Q: The target is a DUF1934 domain-containing protein from Streptococcus: MKLQLTNHIRFGDETEIIQEIHDCEWREKGGYQYLIYQNTDKEKVVIKYNETELTMSRFSNPQSIMKFFAGKKVLIALPTPMGVQQFLTDTSHYHLDCSCQKLDLHYHLLQAQTEMLFASYHLELSWD

The starting nanobody, numbered sequentially along its chain, is: QVQLQESGGGLVQAGGSLRVSCAASGRTSSIKFMAWFRQAPGKEREFLAAMTKYGIALYGDSVRGRFTISRDYAKNSVDLQLDGLRPEDTAVYYCAALRRFFNSNGYGDFDYWGQGTQVTVSS

Modelled complex:
């Protein structure tokens, strides 16, 4: 099974497109679906999702966990080269199409202390 | 290539102020973030502040409210204003640059580093 991730990252007037394709496993447990793959750094990544939420866990050291809830702001602590930084994910669009095996996720990354916009993301997942 | 040059370090009395500057040259259009770090002898390198290409600032917890990062467009530099200096702020202050935005799958280390500028705070 192949997972394609396409992320359109907007920062000011600049857009960067990152596309990744990975071999993945699909699983279902407890009302959630899972996409499990290995990234280019050989770290395990688990995407846990349902109709309204997605959690992306990257098994790095330290572990990176990003949470998204449809229409909500969620506090996350993101490990970065600048140390652990606190952000809010502000999810404006969340659409799961189970029949097409696609998930579209639009979110802002906001600075936790000020809620000022850091960057905007359109993340598209598709798996065959 | 990008080259980073720090300036503005020196000796200052406790309670004083300094302004350190980082000038970037070369292929600077690819830079997304410029950041300031410091390292005292025997300590790990510490993040102080970063400024994005579009003027968004991030601060480390230890210096919030005392240090201010800014961009000088006329000098093509990213500056760090150091206020309320204490002897424990004595360190080499380093500029660094990063060419990538954060995304959900990760990022890299800083791509470019300056040689550093010494800040010494006397009691």
């Amino acid at each position: 099974m192949k997972l394609q991730l396409t992320n359109h990252i907007r920062f000011g007037d600049e857009t960067e497109i990152i596309q990744e394709i990975h071999d993945c496993e699909w699983r279902e447990k407890g009302g959630y679906q899972y996409l499990i793959y290995q990234n280019t750094d050989k770290e395990k990544v688990v995407i846990k999702y349902n109709e309204t939420e997605l959690t992306m866990s990257r098994f790095s050291n330290p572990q990176s966990i990003m949470k998204f809830f449809a229409g909500k702001k969620v506090l996350i602590a993101l490990p970065t080269p600048m140390g652990v930084q606190q952000f809010l994910t502000d999810t404006s669009h969340y659409h799961l199409d189970c029949s097409c095996q696609k998930l579209d996720l639009h979110y802002h990354l906001l600075q936790a202390q000020t809620e000022m916009l850091f960057a905007s993301y359109h993340l598209e997942l598709s798996w065959d | 290539q990008v080259q980073l040059q720090e300036s503005g370090g020196g000796l200052v009395q406790a309670g004083g102020s300094l302004r350190v500057s980082c000038a970037a040259s070369g292929r600077t259009s690819s830079i997304k973030f410029m950041a300031w770090f410091r390292q005292a002898p025997g300590k790990e390198r510490e993040f102080l502040a970063a400024m994005t290409k579009y003027g968004i600032a991030l601060y480390g917890d230890s210096v919030r409210g005392r240090f201010t990062i800014s961009r000088d467009y006329a000098k093509n530099s990213v500056d760090l204003q150091l206020d309320g200096l204490r002897p424990e702020d004595t360190a080499v202050y380093y500029c660094a640059a990063l060419r990538r935005f954060f995304n959900s799958n990760g990022y890299g280390d800083f791509d470019y580093w300056g040689q550093g500028t010494q800040v010494t705070v006397s009691s």

Every structure and binding outcome here is computed, and none is measured.

True or false: the binder's K32Y variant would outperform the starting design, our template.

A: False, it is predicted to underperform. K32 in CDR1 forms a salt bridge with target E14, which neutral tyrosine cannot do. The variant has no reliable modelled placement, so its contacts are unknown.

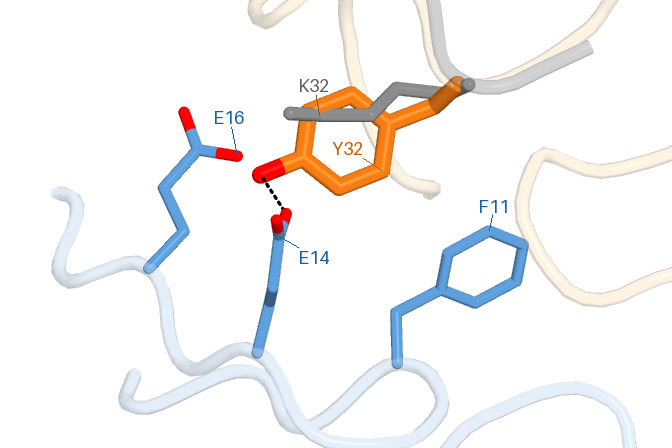
K32Y near target F11, E14 and E16, with the old side chain gray, the new one orange and target residues blue. Here and below, any dashes link polar atoms that lie close in one sampled model; only those that persist from model to model count as bonds in the text.

Q: Would S104P in CDR3 count as affinity-maturing?

A: Yes, predicted affinity improves. Serine only grazes the target, whereas proline rests against its M66 and Y121. The ring probably fills a hydrophobic spot and stiffens the loop. Binder Y54 and A57 also gain hydrogen bonds to target D13 and Q111. P104 joins the template.

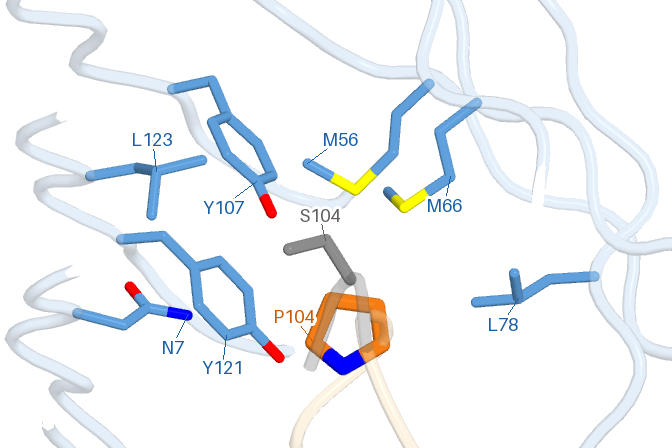
S104P among target M56, M66, L78 and Y121.

Q: Does F101P in CDR3 bring stronger binding?

A: No, predicted binding roughly matches the template, which stays. Phenylalanine covers target I9, F11 and E14 through E16, while proline keeps only I9 and E16. New contacts from binder I56 and F102 may compensate.

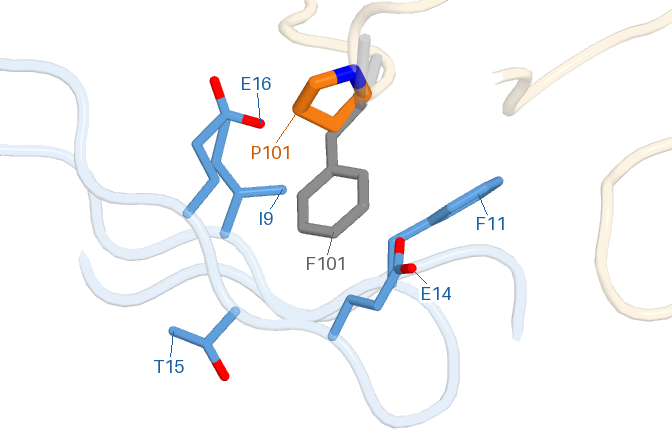
F101P beside target I9, F11 and E16.

Q: Claim: I56V in CDR2 makes a better binder. Agree or disagree?

A: Disagree; it is predicted to be about equal. Isoleucine leans on target F118, which the shorter valine merely brushes. That contact may matter little, or gains elsewhere may offset it. I56 stays.

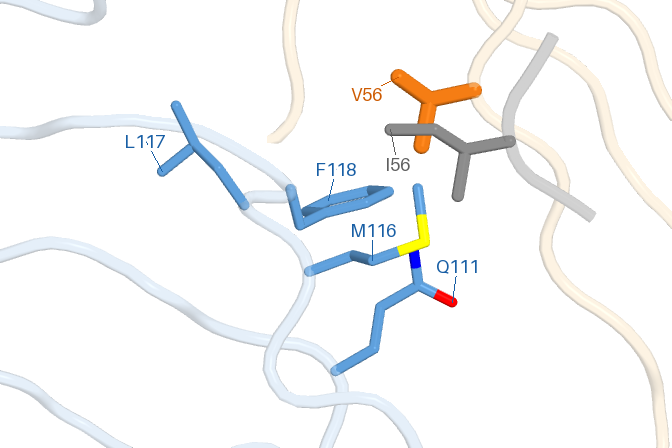
I56V near target Q111, L117 and F118.

Q: What is the net effect of F101L on binding?

A: Essentially none is predicted, so it is not kept. Leucine retains most of phenylalanine's contacts, including target I9 and F11, and adds a backbone hydrogen bond to E16. An aromatic ring seems unnecessary here.

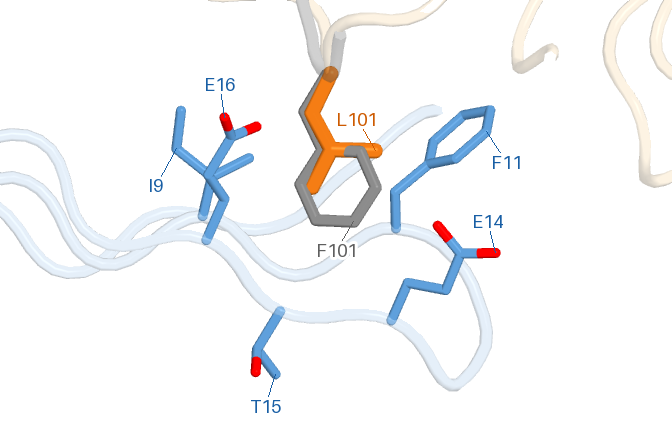
F101L against target I9, F11, T15 and E16.

Q: What consequence does N105H in CDR3 have?

A: Predicted binding is about unchanged. Asparagine hydrogen-bonds to target E20 and touches M56. Histidine bonds to the target's Y107 instead and also reaches M66, F68 and L123. The extra contact brings no advantage, and N105 stays.

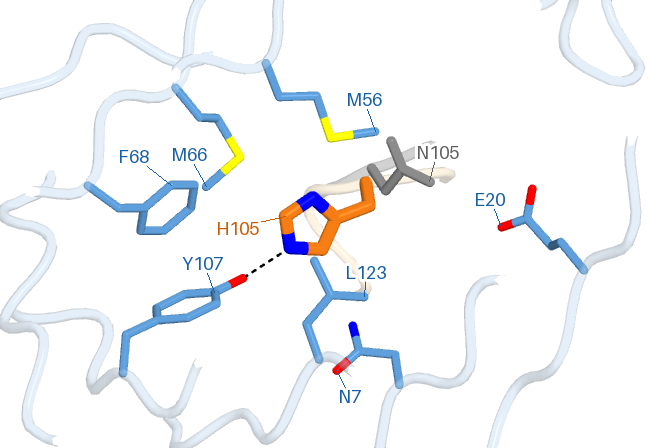
N105H among target E20, M56, M66 and Y107.

Q: True or false: N105Q would outperform the template.

A: False, the two are predicted to tie. The longer amide keeps target M56 but moves its hydrogen bond from E20 to N7, while binder A57 loses its bond to Q111. This position appears to accept several polar partners. The template stands.

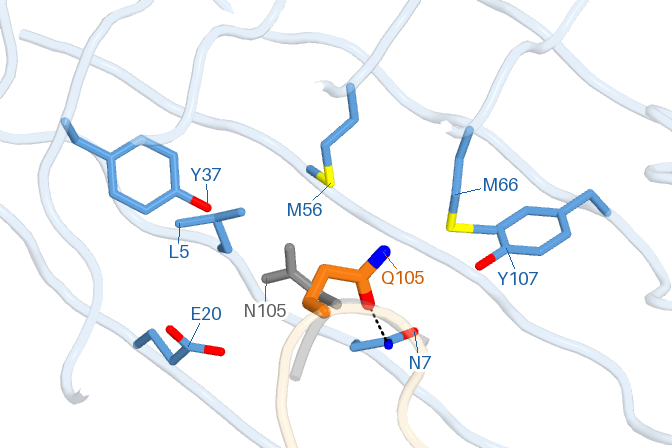
N105Q near target N7, E20 and M56.

Q: Would F102L in CDR3 mature affinity?

A: Yes, in the prediction it does. Leucine keeps target T80, F118 and the backbone hydrogen bond to Y121, trading L78 and L109 for F87. Binder P104 picks up L78, suggesting that the smaller side chain lets the loop settle into this hydrophobic patch. L102 is carried forward.

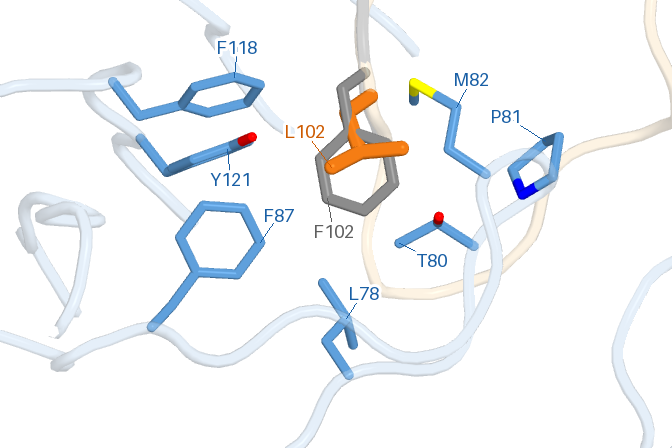
F102L among target L78, T80, F87 and F118.

Q: Does F101E strengthen binding?

A: No, predicted binding weakens sharply. Glutamate still touches target F11 and E16 but loses I9, and its negative charge sits close to that of E16. Repulsion is the likely cost. F101 stays.

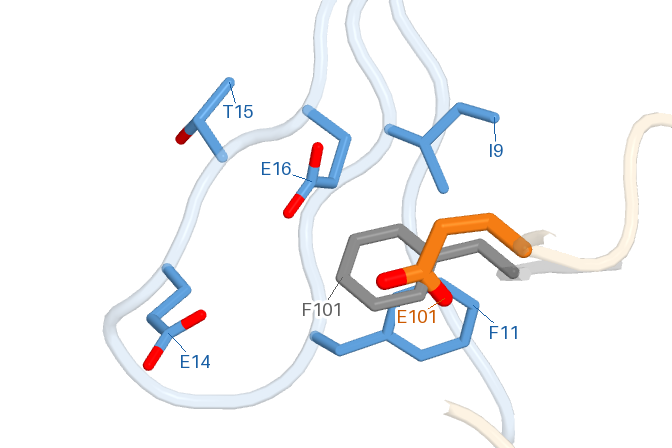
F101E beside target I9, F11 and E16.

Q: Claim: K32L makes a better binder. Agree or disagree?

A: Disagree; it is predicted to bind far worse and is dropped. Leucine meets target F11 but forfeits the E14 salt bridge, and binder K53 and Y54 lose contacts with E14 too. Together with K32Y, this suggests that the positive charge matters.

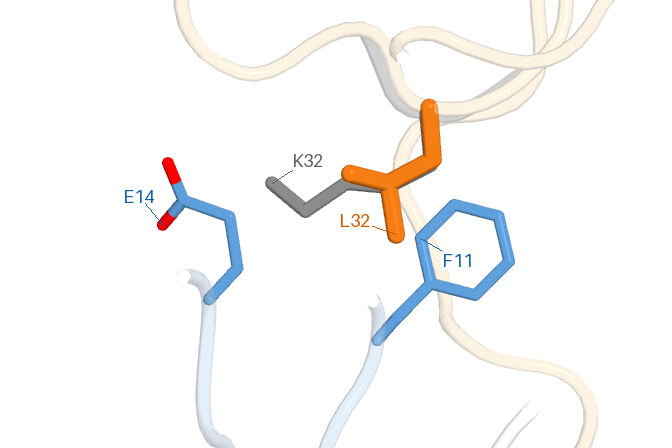
K32L near target F11 and E14.

Q: What is the net effect of L58V in CDR2?

A: A predicted loss in binding. Leucine reaches target M82 and F118, while valine rests only on Q85. It is probably too short for that hydrophobic pair, so L58 stays.

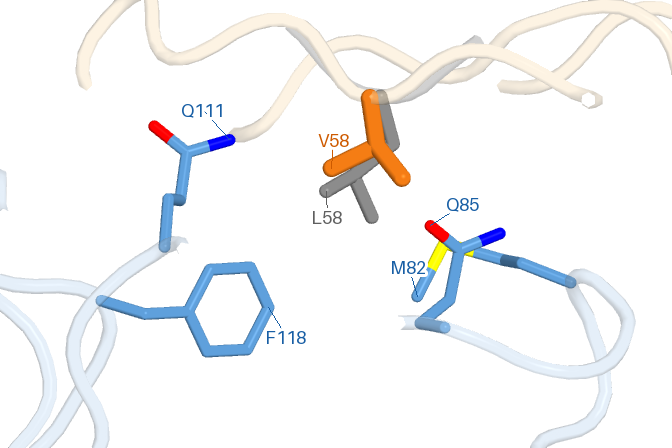
L58V near target M82, Q85 and F118.

Q: What does N103W in CDR3 do to binding?

A: Binding is expected to become much weaker. Asparagine lies against target I9 and I18, whereas tryptophan turns to N7 and L123. Binder Y54, L58 and F101 each lose a contact, so the bulky ring may disturb the wider fit. N103 stays.

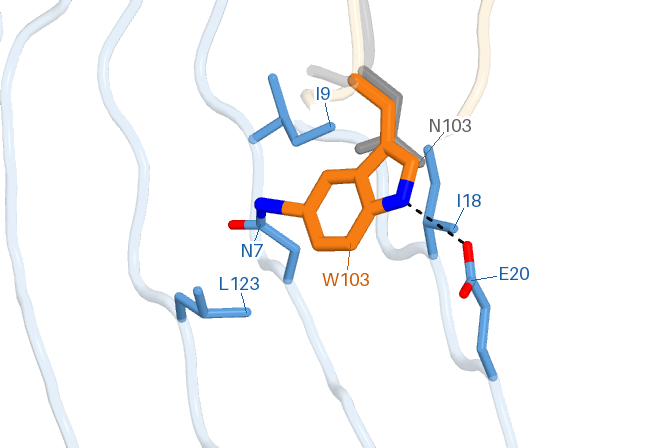
N103W among target N7, I9, I18 and L123.

Q: True or false: P104L would outperform the template.

A: False, it is predicted to do worse. Leucine keeps target M66 but exchanges L78 and Y121 for M56 and L123. Hydrophobicity alone seems insufficient, and proline's compact, rigid shape probably counts. P104 stays.

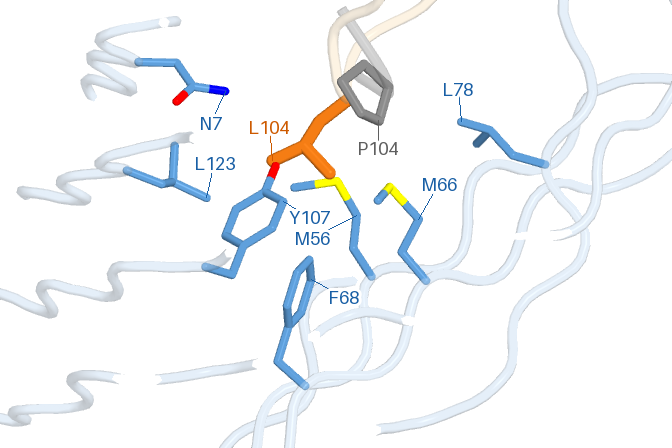
P104L among target M56, M66, L78 and L123.

Q: Would F101P mature affinity on the template that now carries L102?

A: Yes, predicted affinity rises. Proline gives up target E14 and T15 but holds I9, E16 and, this time, F11. Binder K32 also gains contact with F11, and Y54 bonds to its backbone. The same edit tied beside F102, so its value appears to depend on its neighbour. P101 joins the template.

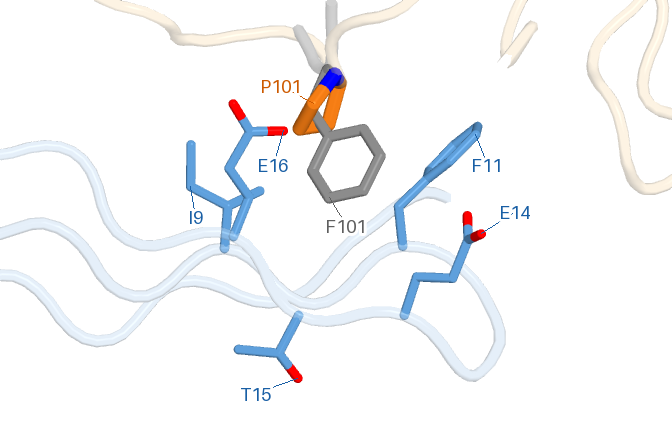
F101P against target I9, F11 and E16.

Q: Does L102Y bring stronger binding?

A: No, modelled binding falls steeply. Tyrosine keeps target T80, F118 and the backbone bond to Y121, but loses F87 and takes over L78 from binder P104. Binder I56 and L58 also lose contacts. As with phenylalanine, a ring may crowd the patch, and the hydroxyl may be costly to bury. L102 stays.

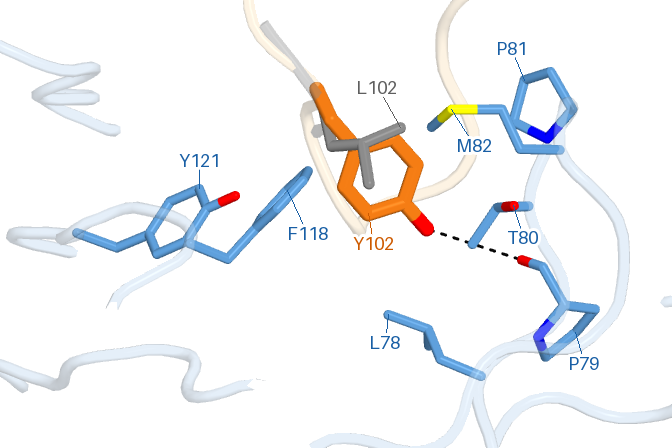
L102Y among target L78, T80, F118 and Y121.

Q: Claim: F33V in CDR1 makes a better binder. Agree or disagree?

A: Disagree; predicted binding is worse. Phenylalanine spans target F11, M82 and F118, while valine only skims M82. A large side chain seems necessary to link them, so F33 stays.

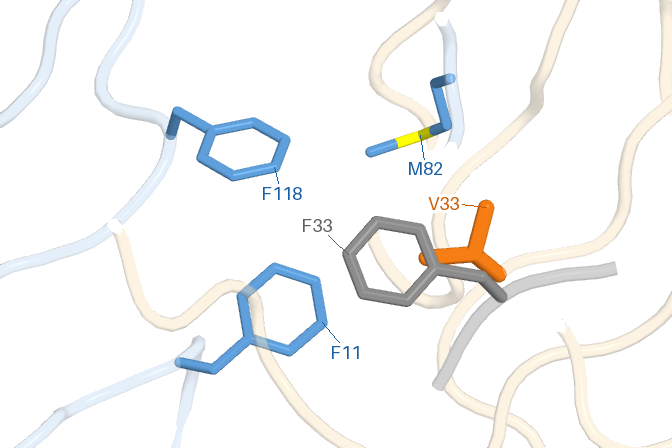
F33V near target F11, M82 and F118.

Q: What is the net effect of Y59W in CDR2?

A: No real change is predicted. Tyrosine hardly meets target Q85, and tryptophan bonds to it through the backbone, which needs no particular side chain. The position looks peripheral, and Y59 stays.

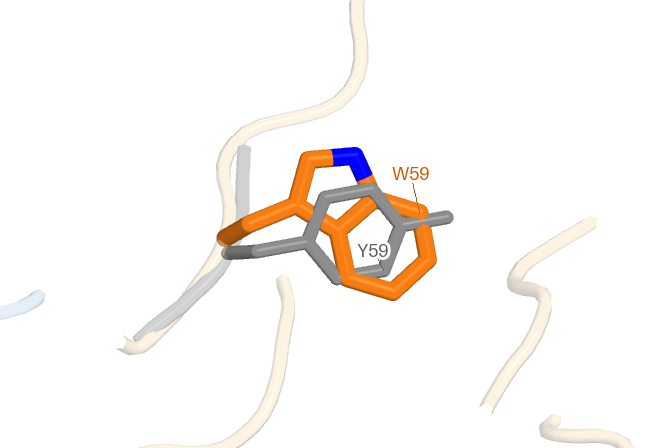
Y59W, with no target residue close enough to be drawn.

Q: What consequence does P104R have?

A: Predicted binding becomes far weaker. Proline's contacts with target M66, L78 and Y121 vanish, arginine only grazes D41, R58 and P81, and the binder shifts position. A long, charged side chain probably cannot occupy that hydrophobic spot. P104 stays.

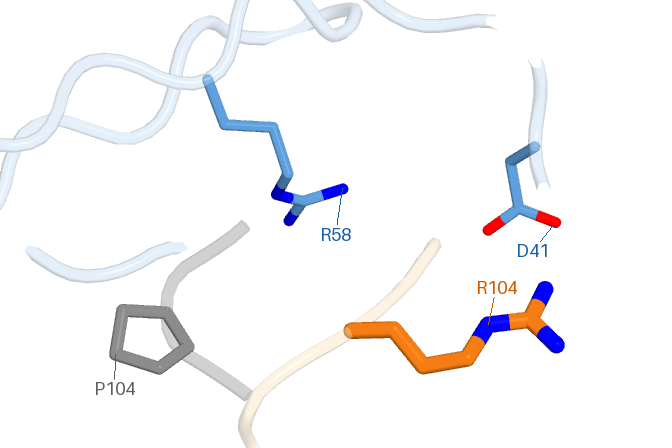
P104R near target D41 and R58, with the old binder laid onto the new pose.

Q: Which design is best overall?

A: The one carrying S104P, F102L and F101P. It has a confidently modelled interface and is predicted to bind far better than the start: QVQLQESGGGLVQAGGSLRVSCAASGRTSSIKFMAWFRQAPGKEREFLAAMTKYGIALYGDSVRGRFTISRDYAKNSVDLQLDGLRPEDTAVYYCAALRRPLNPNGYGDFDYWGQGTQVTVSS

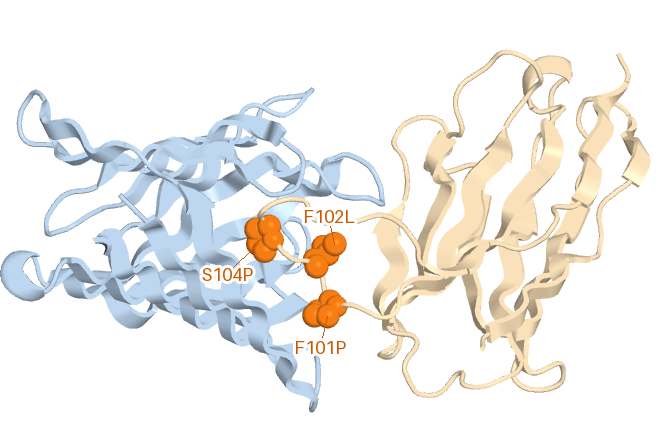
The final complex, with the target pale blue, the binder pale orange and the side chains that differ from the start as orange spheres.

Q: What does this target want from a binder?

A: The predictions favor a compact, largely hydrophobic CDR3. Proline at 101 covers target I9 and F11, and helps once 102 is leucine. That leucine meets target T80, F87 and F118, while proline at 104 fits against M66, L78 and Y121. At 103, asparagine is preferred to bulky tryptophan.

Outside CDR3, they favor a positive charge at 32 facing target E14, with binder K53 and Y54 engaging the same acidic stretch. Target M82 and F118 call for hydrophobic side chains with enough reach, such as binder F33 and L58. Positions 56, 59 and 105 tolerate the edits tried without benefiting.

The changes to avoid, by these predictions, are removing the charge at 32, shortening 33 or 58, placing an acid at 101, using aromatic rings at 102 or 103, and putting long side chains at 104.